Side-chain swaps in a minibinder against acyl carrier protein

The target is acyl carrier protein from Phycisphaerales: MLLWGLLQGPIWLESRLARRAAGQSRLGRQCIGESRVTEQDIEAKIIDIVAEQLGADKDKISRETSFVDDLNADSLDTVELVMEFEDAFETSIPDDQAENIKTVGQAIEFIKGAQGTD

The starting design is a minibinder of 93 residues: SLAELRAERRRFRARAQERARRDPEFKRVFLAFLDEVMAVRAQPVPPAGELRQTQRVLRITERYAREHPEYAEYFFLFFLFLAARDALARARQ

All structures and outcomes here are computed predictions, and none has been tested by experiment.

The first mutant carries the swap K27R in the binder's second helix. Its predicted affinity is lower than that of the starting design, which serves as the reference until a mutant outranks it. K27 only grazes the target's D74, and R27 makes no lasting contact with the target. The charge is unchanged and the lost contact is marginal, so the contacts do little to explain the drop. Lysine stays.

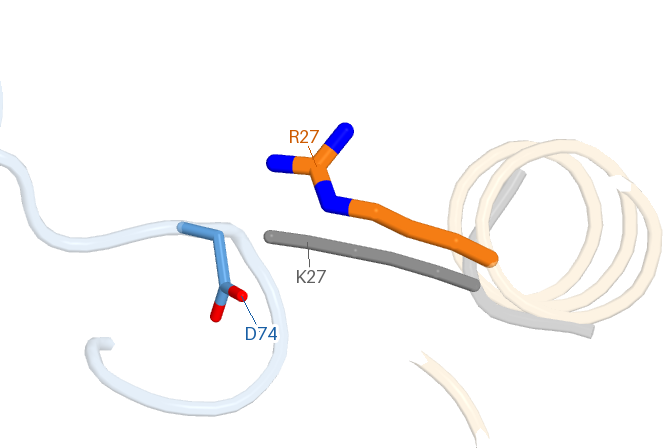
K27R is shown beside the target's D74, with the old side chain in gray, the new one in orange and the target residue in blue. In every panel, a dashed line is a polar contact in that particular model; the discussion ignores those that don't recur across predictions.

R41Y, further along the second helix, is predicted to impair binding severely. In the reference, R41 lies against the target's D95 and forms a salt bridge with it. With tyrosine there, the binder can no longer be placed on the target with confidence. A neutral ring cannot supply a counter-charge for the aspartate, which is the likely cause, and the swap is dropped.

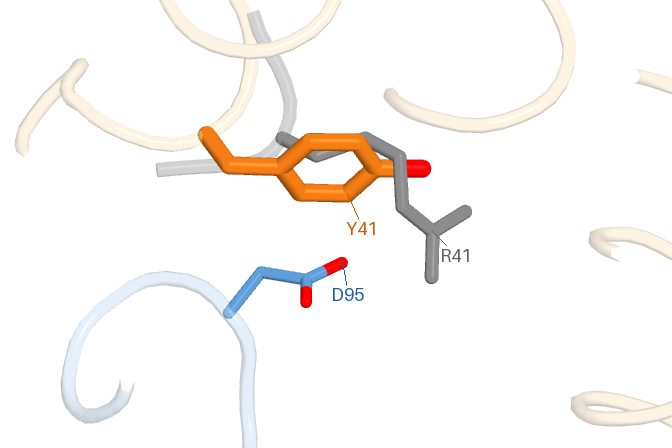
R41Y is shown with the target's D95, the mutant laid onto the reference pose.

A7F, in the first helix, is predicted to improve binding. Neither the alanine nor the phenylalanine holds a steady contact with the target. The binder shifts its pose, and its R6 loses a salt bridge to the target's D87. These contacts do not account for the gain, so any effect of the larger side chain is presumably indirect. This mutant becomes the reference.

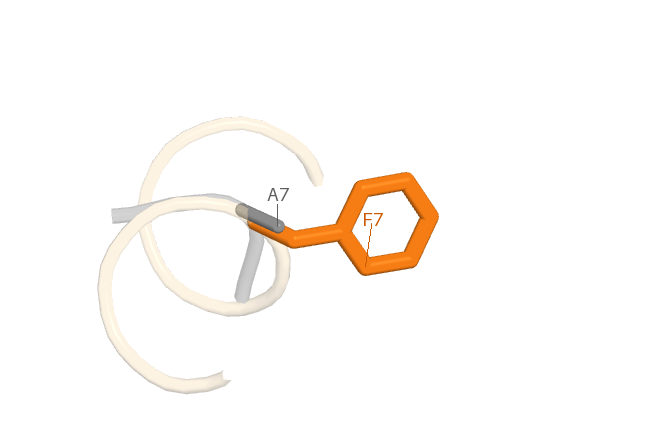
A7F is shown with the old binder laid onto the new pose and no target residue near enough to draw.

The next mutant combines Q17H in the first helix with R92P at the end of the fourth. Predicted affinity is far lower, and no reliable pose emerges. In the reference, Q17 hydrogen-bonds to the target's D77. R92 hydrogen-bonds to the target's backbone at E86 and T91, pairs with its D87 and rests against its E90 and T91. Proline can offer none of that polar chemistry and tends to disturb helices, while histidine may not reproduce the glutamine's geometry. Either swap could be responsible, and neither is kept.

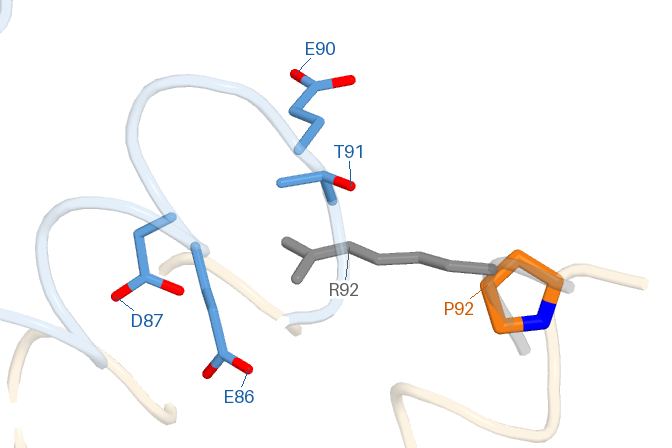
R92P is shown with the target's E86, D87, E90 and T91, the mutant laid onto the reference pose.

With L34V in the second helix, predicted affinity is higher. L34 sits against the target's S75 and L76, whereas the shorter valine reaches only S75. The pose shifts, and the binder's R6 regains its salt bridge to the target's D87. One reading is that less bulk here lets the binder settle more favorably elsewhere, outweighing the lost local contact. L34V joins A7F in the reference.

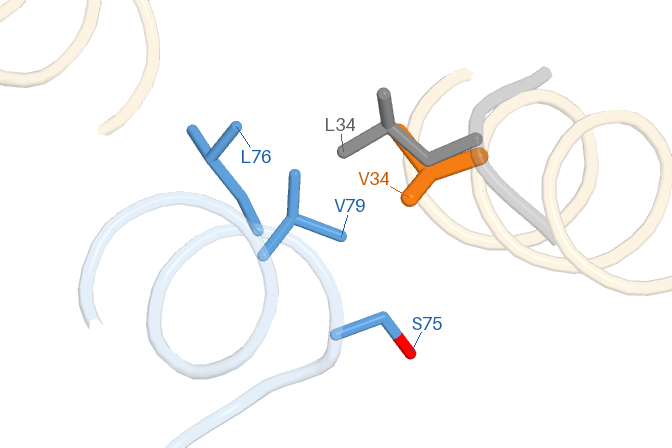
L34V is shown next to the target's S75, L76 and V79.

Pairing A16V in the first helix with A42T in the second leaves predicted affinity about the same. Both larger side chains firm up glancing contacts, V16 with the target's L76 and T42 with its D95 and E99. As the pose shifts, the binder's R13 gains a salt bridge to the target's E80, but its R6 and P44 lose their respective salt bridge and packing with the target's D87 and D96. Gains and losses appear to cancel, and the reference is unchanged.

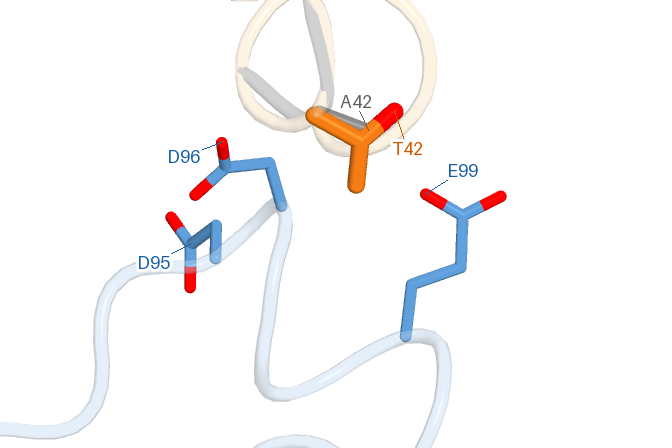
A42T is shown with the target's D95, D96 and E99, the old binder laid onto the new pose.

R9L, in the first helix, is predicted to impair binding greatly. R9 lies along the target's E80 and M83 and forms salt bridges with its E84 and D87. Leucine retains only the M83 contact, and new packing between the binder's A42 and the target's E99 does not compensate. Arginine probably suits this spot because its long stem can cover the methionine while its charged tip reaches the surrounding acids. R9 stays.

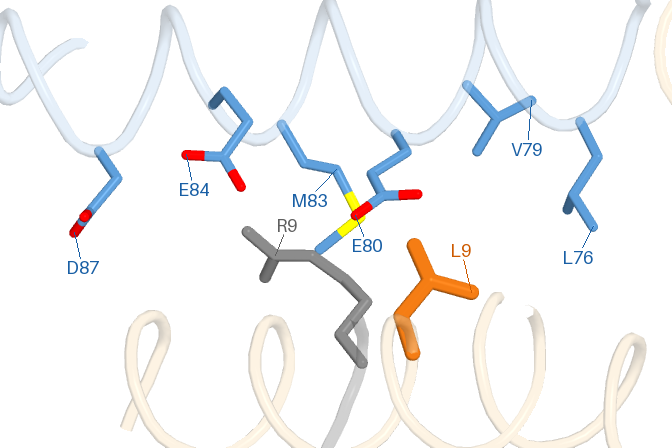
R9L is shown among the target's L76, V79, E80, M83, E84 and D87.

A mutant with both L31Q and R41Y in the second helix has far lower predicted affinity. The reference uses L31 to touch the target's D74 and R41 to pair with its D95, while the mutant has no trustworthy placement. R41Y alone did similar damage in an earlier background, so it may be enough to explain this result, and little can be concluded about L31Q. Both swaps are set aside.

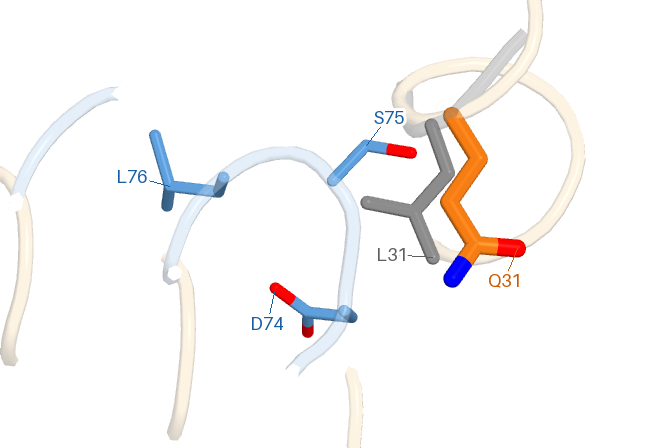
L31Q is shown with the target's D74, S75 and L76, the mutant laid onto the reference pose.

Together, R10Y in the first helix and M38K in the second are predicted to impair binding. R10 forms a salt bridge with the target's E84, and Y10 finds no stable partner. M38 fits against the target's V79 and D95, whereas K38 keeps V79, leaves D95 and hydrogen-bonds to the target's T78. The binder's P44 also parts from the target's D96. The cost may come from the missing salt bridge, from putting a charge beside a valine, or from both. Neither swap goes forward.

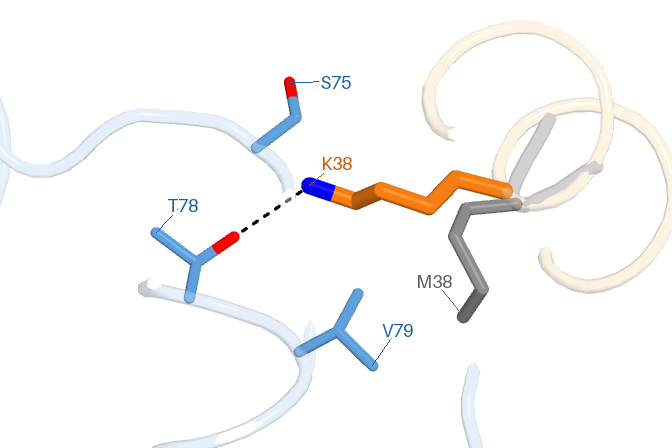
M38K is shown with the target's S75, T78 and V79, the old binder laid onto the new pose.

Predicted affinity is much lower with R85L in the fourth helix. R85 lies against the target's M83 and E86, forms salt bridges with its E86 and D95, and hydrogen-bonds to its backbone at I93. The leucine mutant yields no dependable pose. The arginine seems to tie two target helices and the loop between them to one point on the binder, which a shorter, nonpolar side chain cannot do. The reference keeps R85.

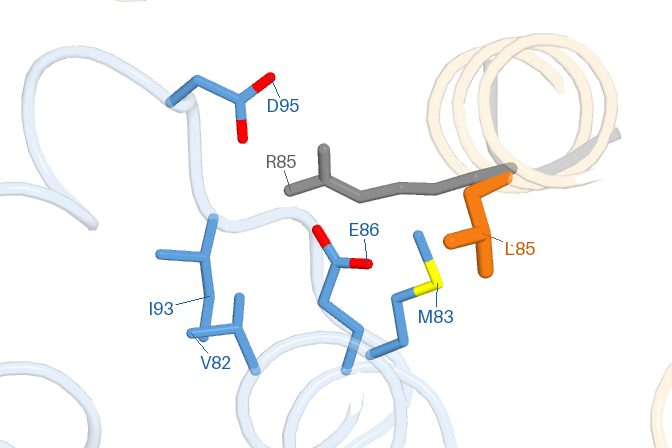
R85L is shown with the target's V82, M83, E86, I93 and D95, the mutant laid onto the reference pose.

Combining A16K in the first helix with A89I in the fourth is predicted to impair binding sharply. The original alanines only brush the target. K16 meets the target's L76 and forms a salt bridge with its E80, I89 rests on its S92, and in the shifted pose the binder's V34 also reaches L76. These contacts look favorable and do not explain the result, a reminder that added contacts need not raise predicted affinity. Both alanines remain.

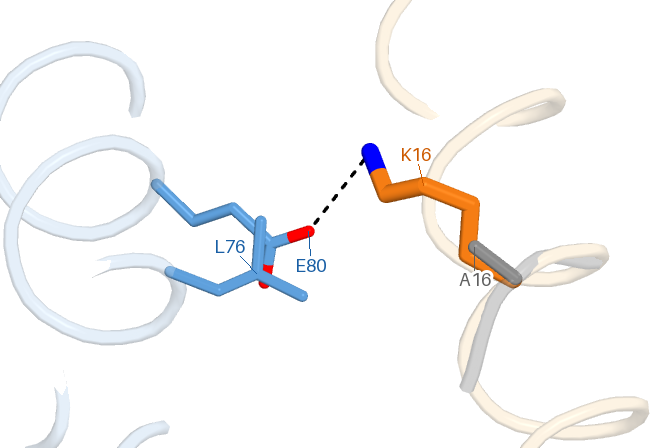
A16K is shown with the target's L76 and E80, the old binder laid onto the new pose.

R6I and R13F, both in the first helix, give higher predicted affinity. I6 still touches the target's D87 but gives up the salt bridges that R6 made with it and with the target's E84. R13 hydrogen-bonds to the target's Q53, pairs with its D77 and lies against its Q53 and E80. F13 instead settles on the target's L76, V79, E80 and M83, and as the pose shifts the binder's Q17 also comes against L76. Covering this largely nonpolar patch with an aromatic ring plausibly outweighs the lost polar contacts, although neither swap is tested alone. Both enter the reference, alongside A7F and L34V.

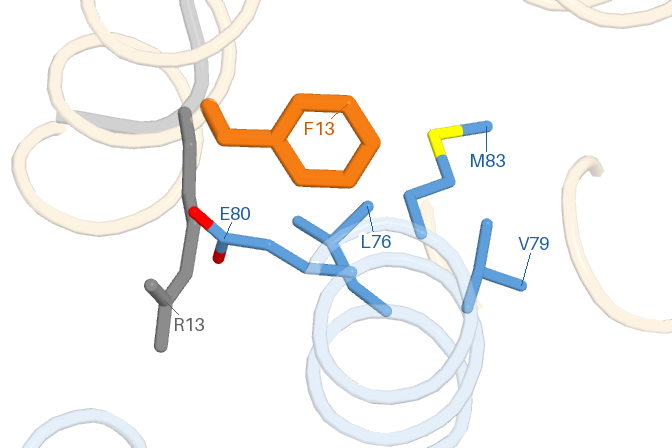
R13F is shown with the target's L76, V79, E80 and M83, the old binder laid onto the new pose.

E4K, near the start of the first helix, makes no appreciable difference to predicted binding. The pose shifts, but neither glutamate nor lysine engages the target consistently. Reversing a charge seems to offer little when the side chain has no partner, even against a site this acidic. The swap is not carried forward.

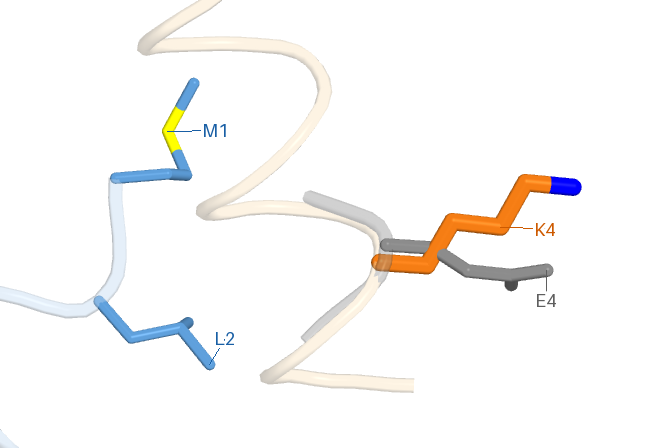
E4K is shown with the target's M1 and L2.

With E4R in the first helix and A89R in the fourth, predicted affinity is essentially unchanged. Position 4 again has no lasting target contact. R89 leans on the target's S92, which the alanine hardly reached, but the pose shifts and the binder's R92 loses its salt bridge to the target's D87. Neither new arginine pairs with an acid on the target, which may be why the added charge brings no benefit. The reference stands.

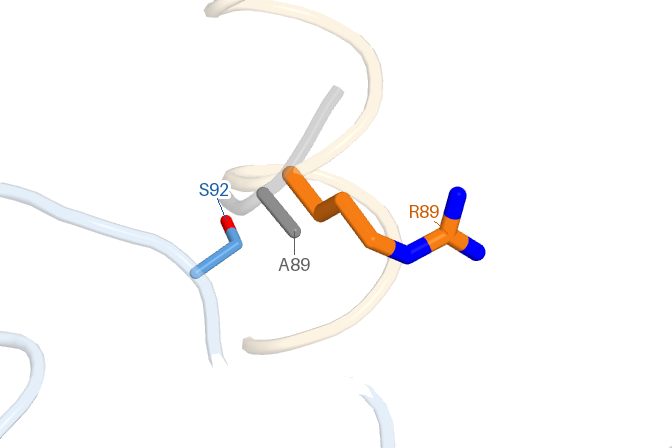
A89R is shown beside the target's S92.

A mutant carrying Q17R in the first helix and R92N in the fourth is predicted to bind about as well as the reference. Q17 touches the target's L76 and hydrogen-bonds to its D77, while R17 forms salt bridges with D77 and the nearby E80. N92 loses the arginine's whole network with the target's E86, D87, E90 and T91, and in the shifted pose the binder's F78 leaves L76. A gain at position 17 may offset a loss at 92, or both effects may be small. Neither swap is adopted.

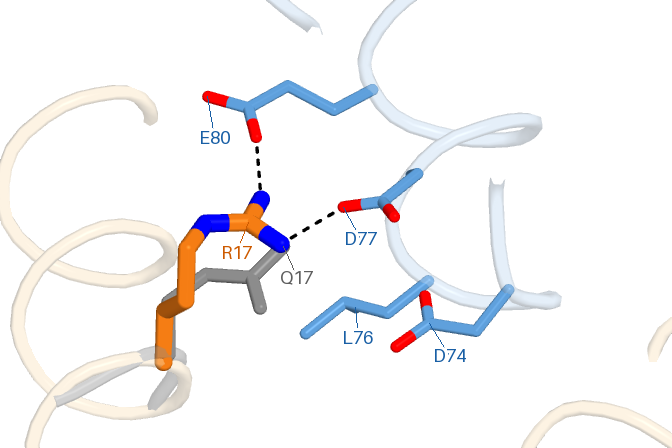
Q17R is shown with the target's D74, L76, D77 and E80, the old binder laid onto the new pose.

When Q17R is paired with R41K in the second helix, predicted affinity stays level. R17 again bridges to the target's D77 and E80, and K41 preserves both the packing and the salt bridge that R41 made with the target's D95. The pose shifts, bringing the binder's D86 close to the like-charged D95, while the binder's M38 loses touch with D95 and its R92 no longer pairs with the target's D87. Set beside R41Y, this suggests that positive charge is what matters most at position 41. The reference does not change.

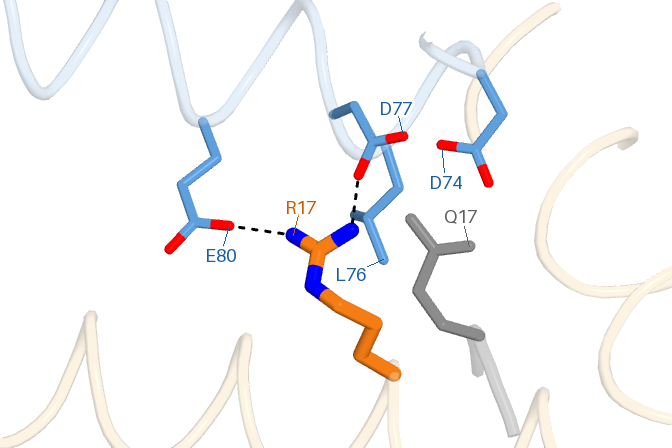
Q17R is shown near the target's D74, L76, D77 and E80.

R41H in the second helix and R85M in the fourth are together predicted to impair binding heavily. Both arginines form salt bridges with the target's D95 in the reference, and without them the binder's placement is uncertain. Histidine is mostly uncharged at neutral pH, and methionine mimics only the nonpolar stem of arginine. The effects cannot be separated here, but they agree with the single swaps R41Y and R85L. Both arginines stay.

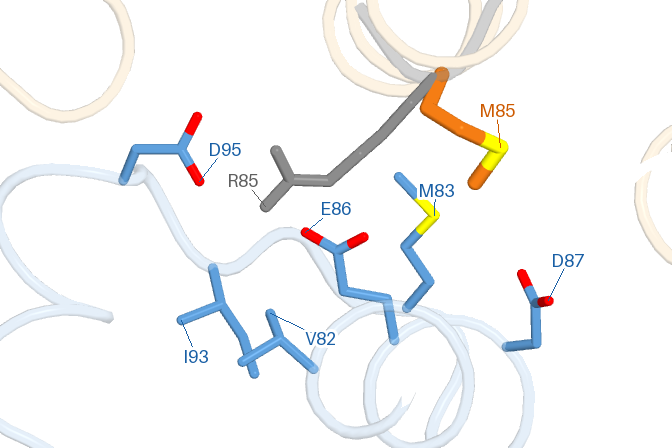
R85M is shown with the target's V82, M83, E86, D87, I93 and D95, the mutant laid onto the reference pose.

The best design in the series carries R6I, A7F, R13F and L34V. Its predicted affinity is far higher than that of the starting design, and its interface is modelled with confidence.

Its sequence is: SLAELIFERRRFFARAQERARRDPEFKRVFLAFVDEVMAVRAQPVPPAGELRQTQRVLRITERYAREHPEYAEYFFLFFLFLAARDALARARQ

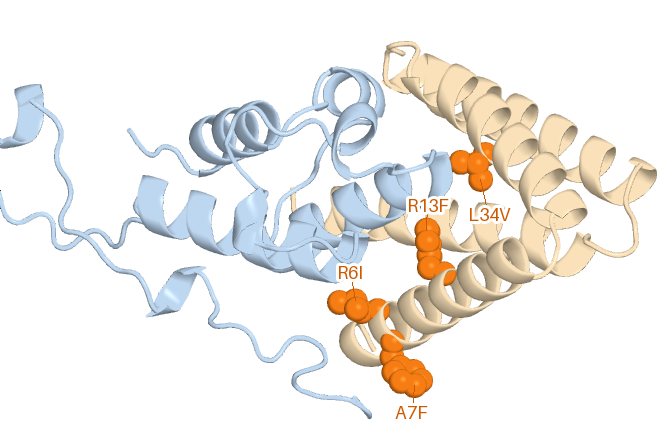
The whole final complex is shown with the target in pale blue, the binder in pale orange and the side chains that differ from the start as orange spheres.

The predictions favor a binder that covers the target's nonpolar strip of L76, V79 and M83 and places positive charges against the acids around it. The clearest requirements are at binder positions 9, 41 and 85. R9 pairs with the target's E84 and D87, R41 with its D95, and R85 with its E86 and D95. Every mutant with a neutral replacement at one of these positions has far lower predicted affinity, while lysine at 41 appears tolerated alongside Q17R.

Over the strip, the favored design uses the nonpolar side chains of F13, F30, M38 and F78, with the evidence for F13 shared with its partner swap R6I. Valine is preferred to leucine at binder position 34, beside the target's S75, and phenylalanine to alanine at position 7, for reasons the contacts do not reveal. The binder's R10, Q17, D35 and R92 add polar contacts, though Q17 and R92 can be exchanged together for arginine and asparagine at no clear predicted cost.

Besides neutralizing the key arginines, the predictions argue against K27R and against the pairs Q17H with R92P, R10Y with M38K, and A16K with A89I. They show no reward in the mutants that enlarge the alanines at binder positions 16, 42 and 89, or in adding positive charge where it finds no acid on the target.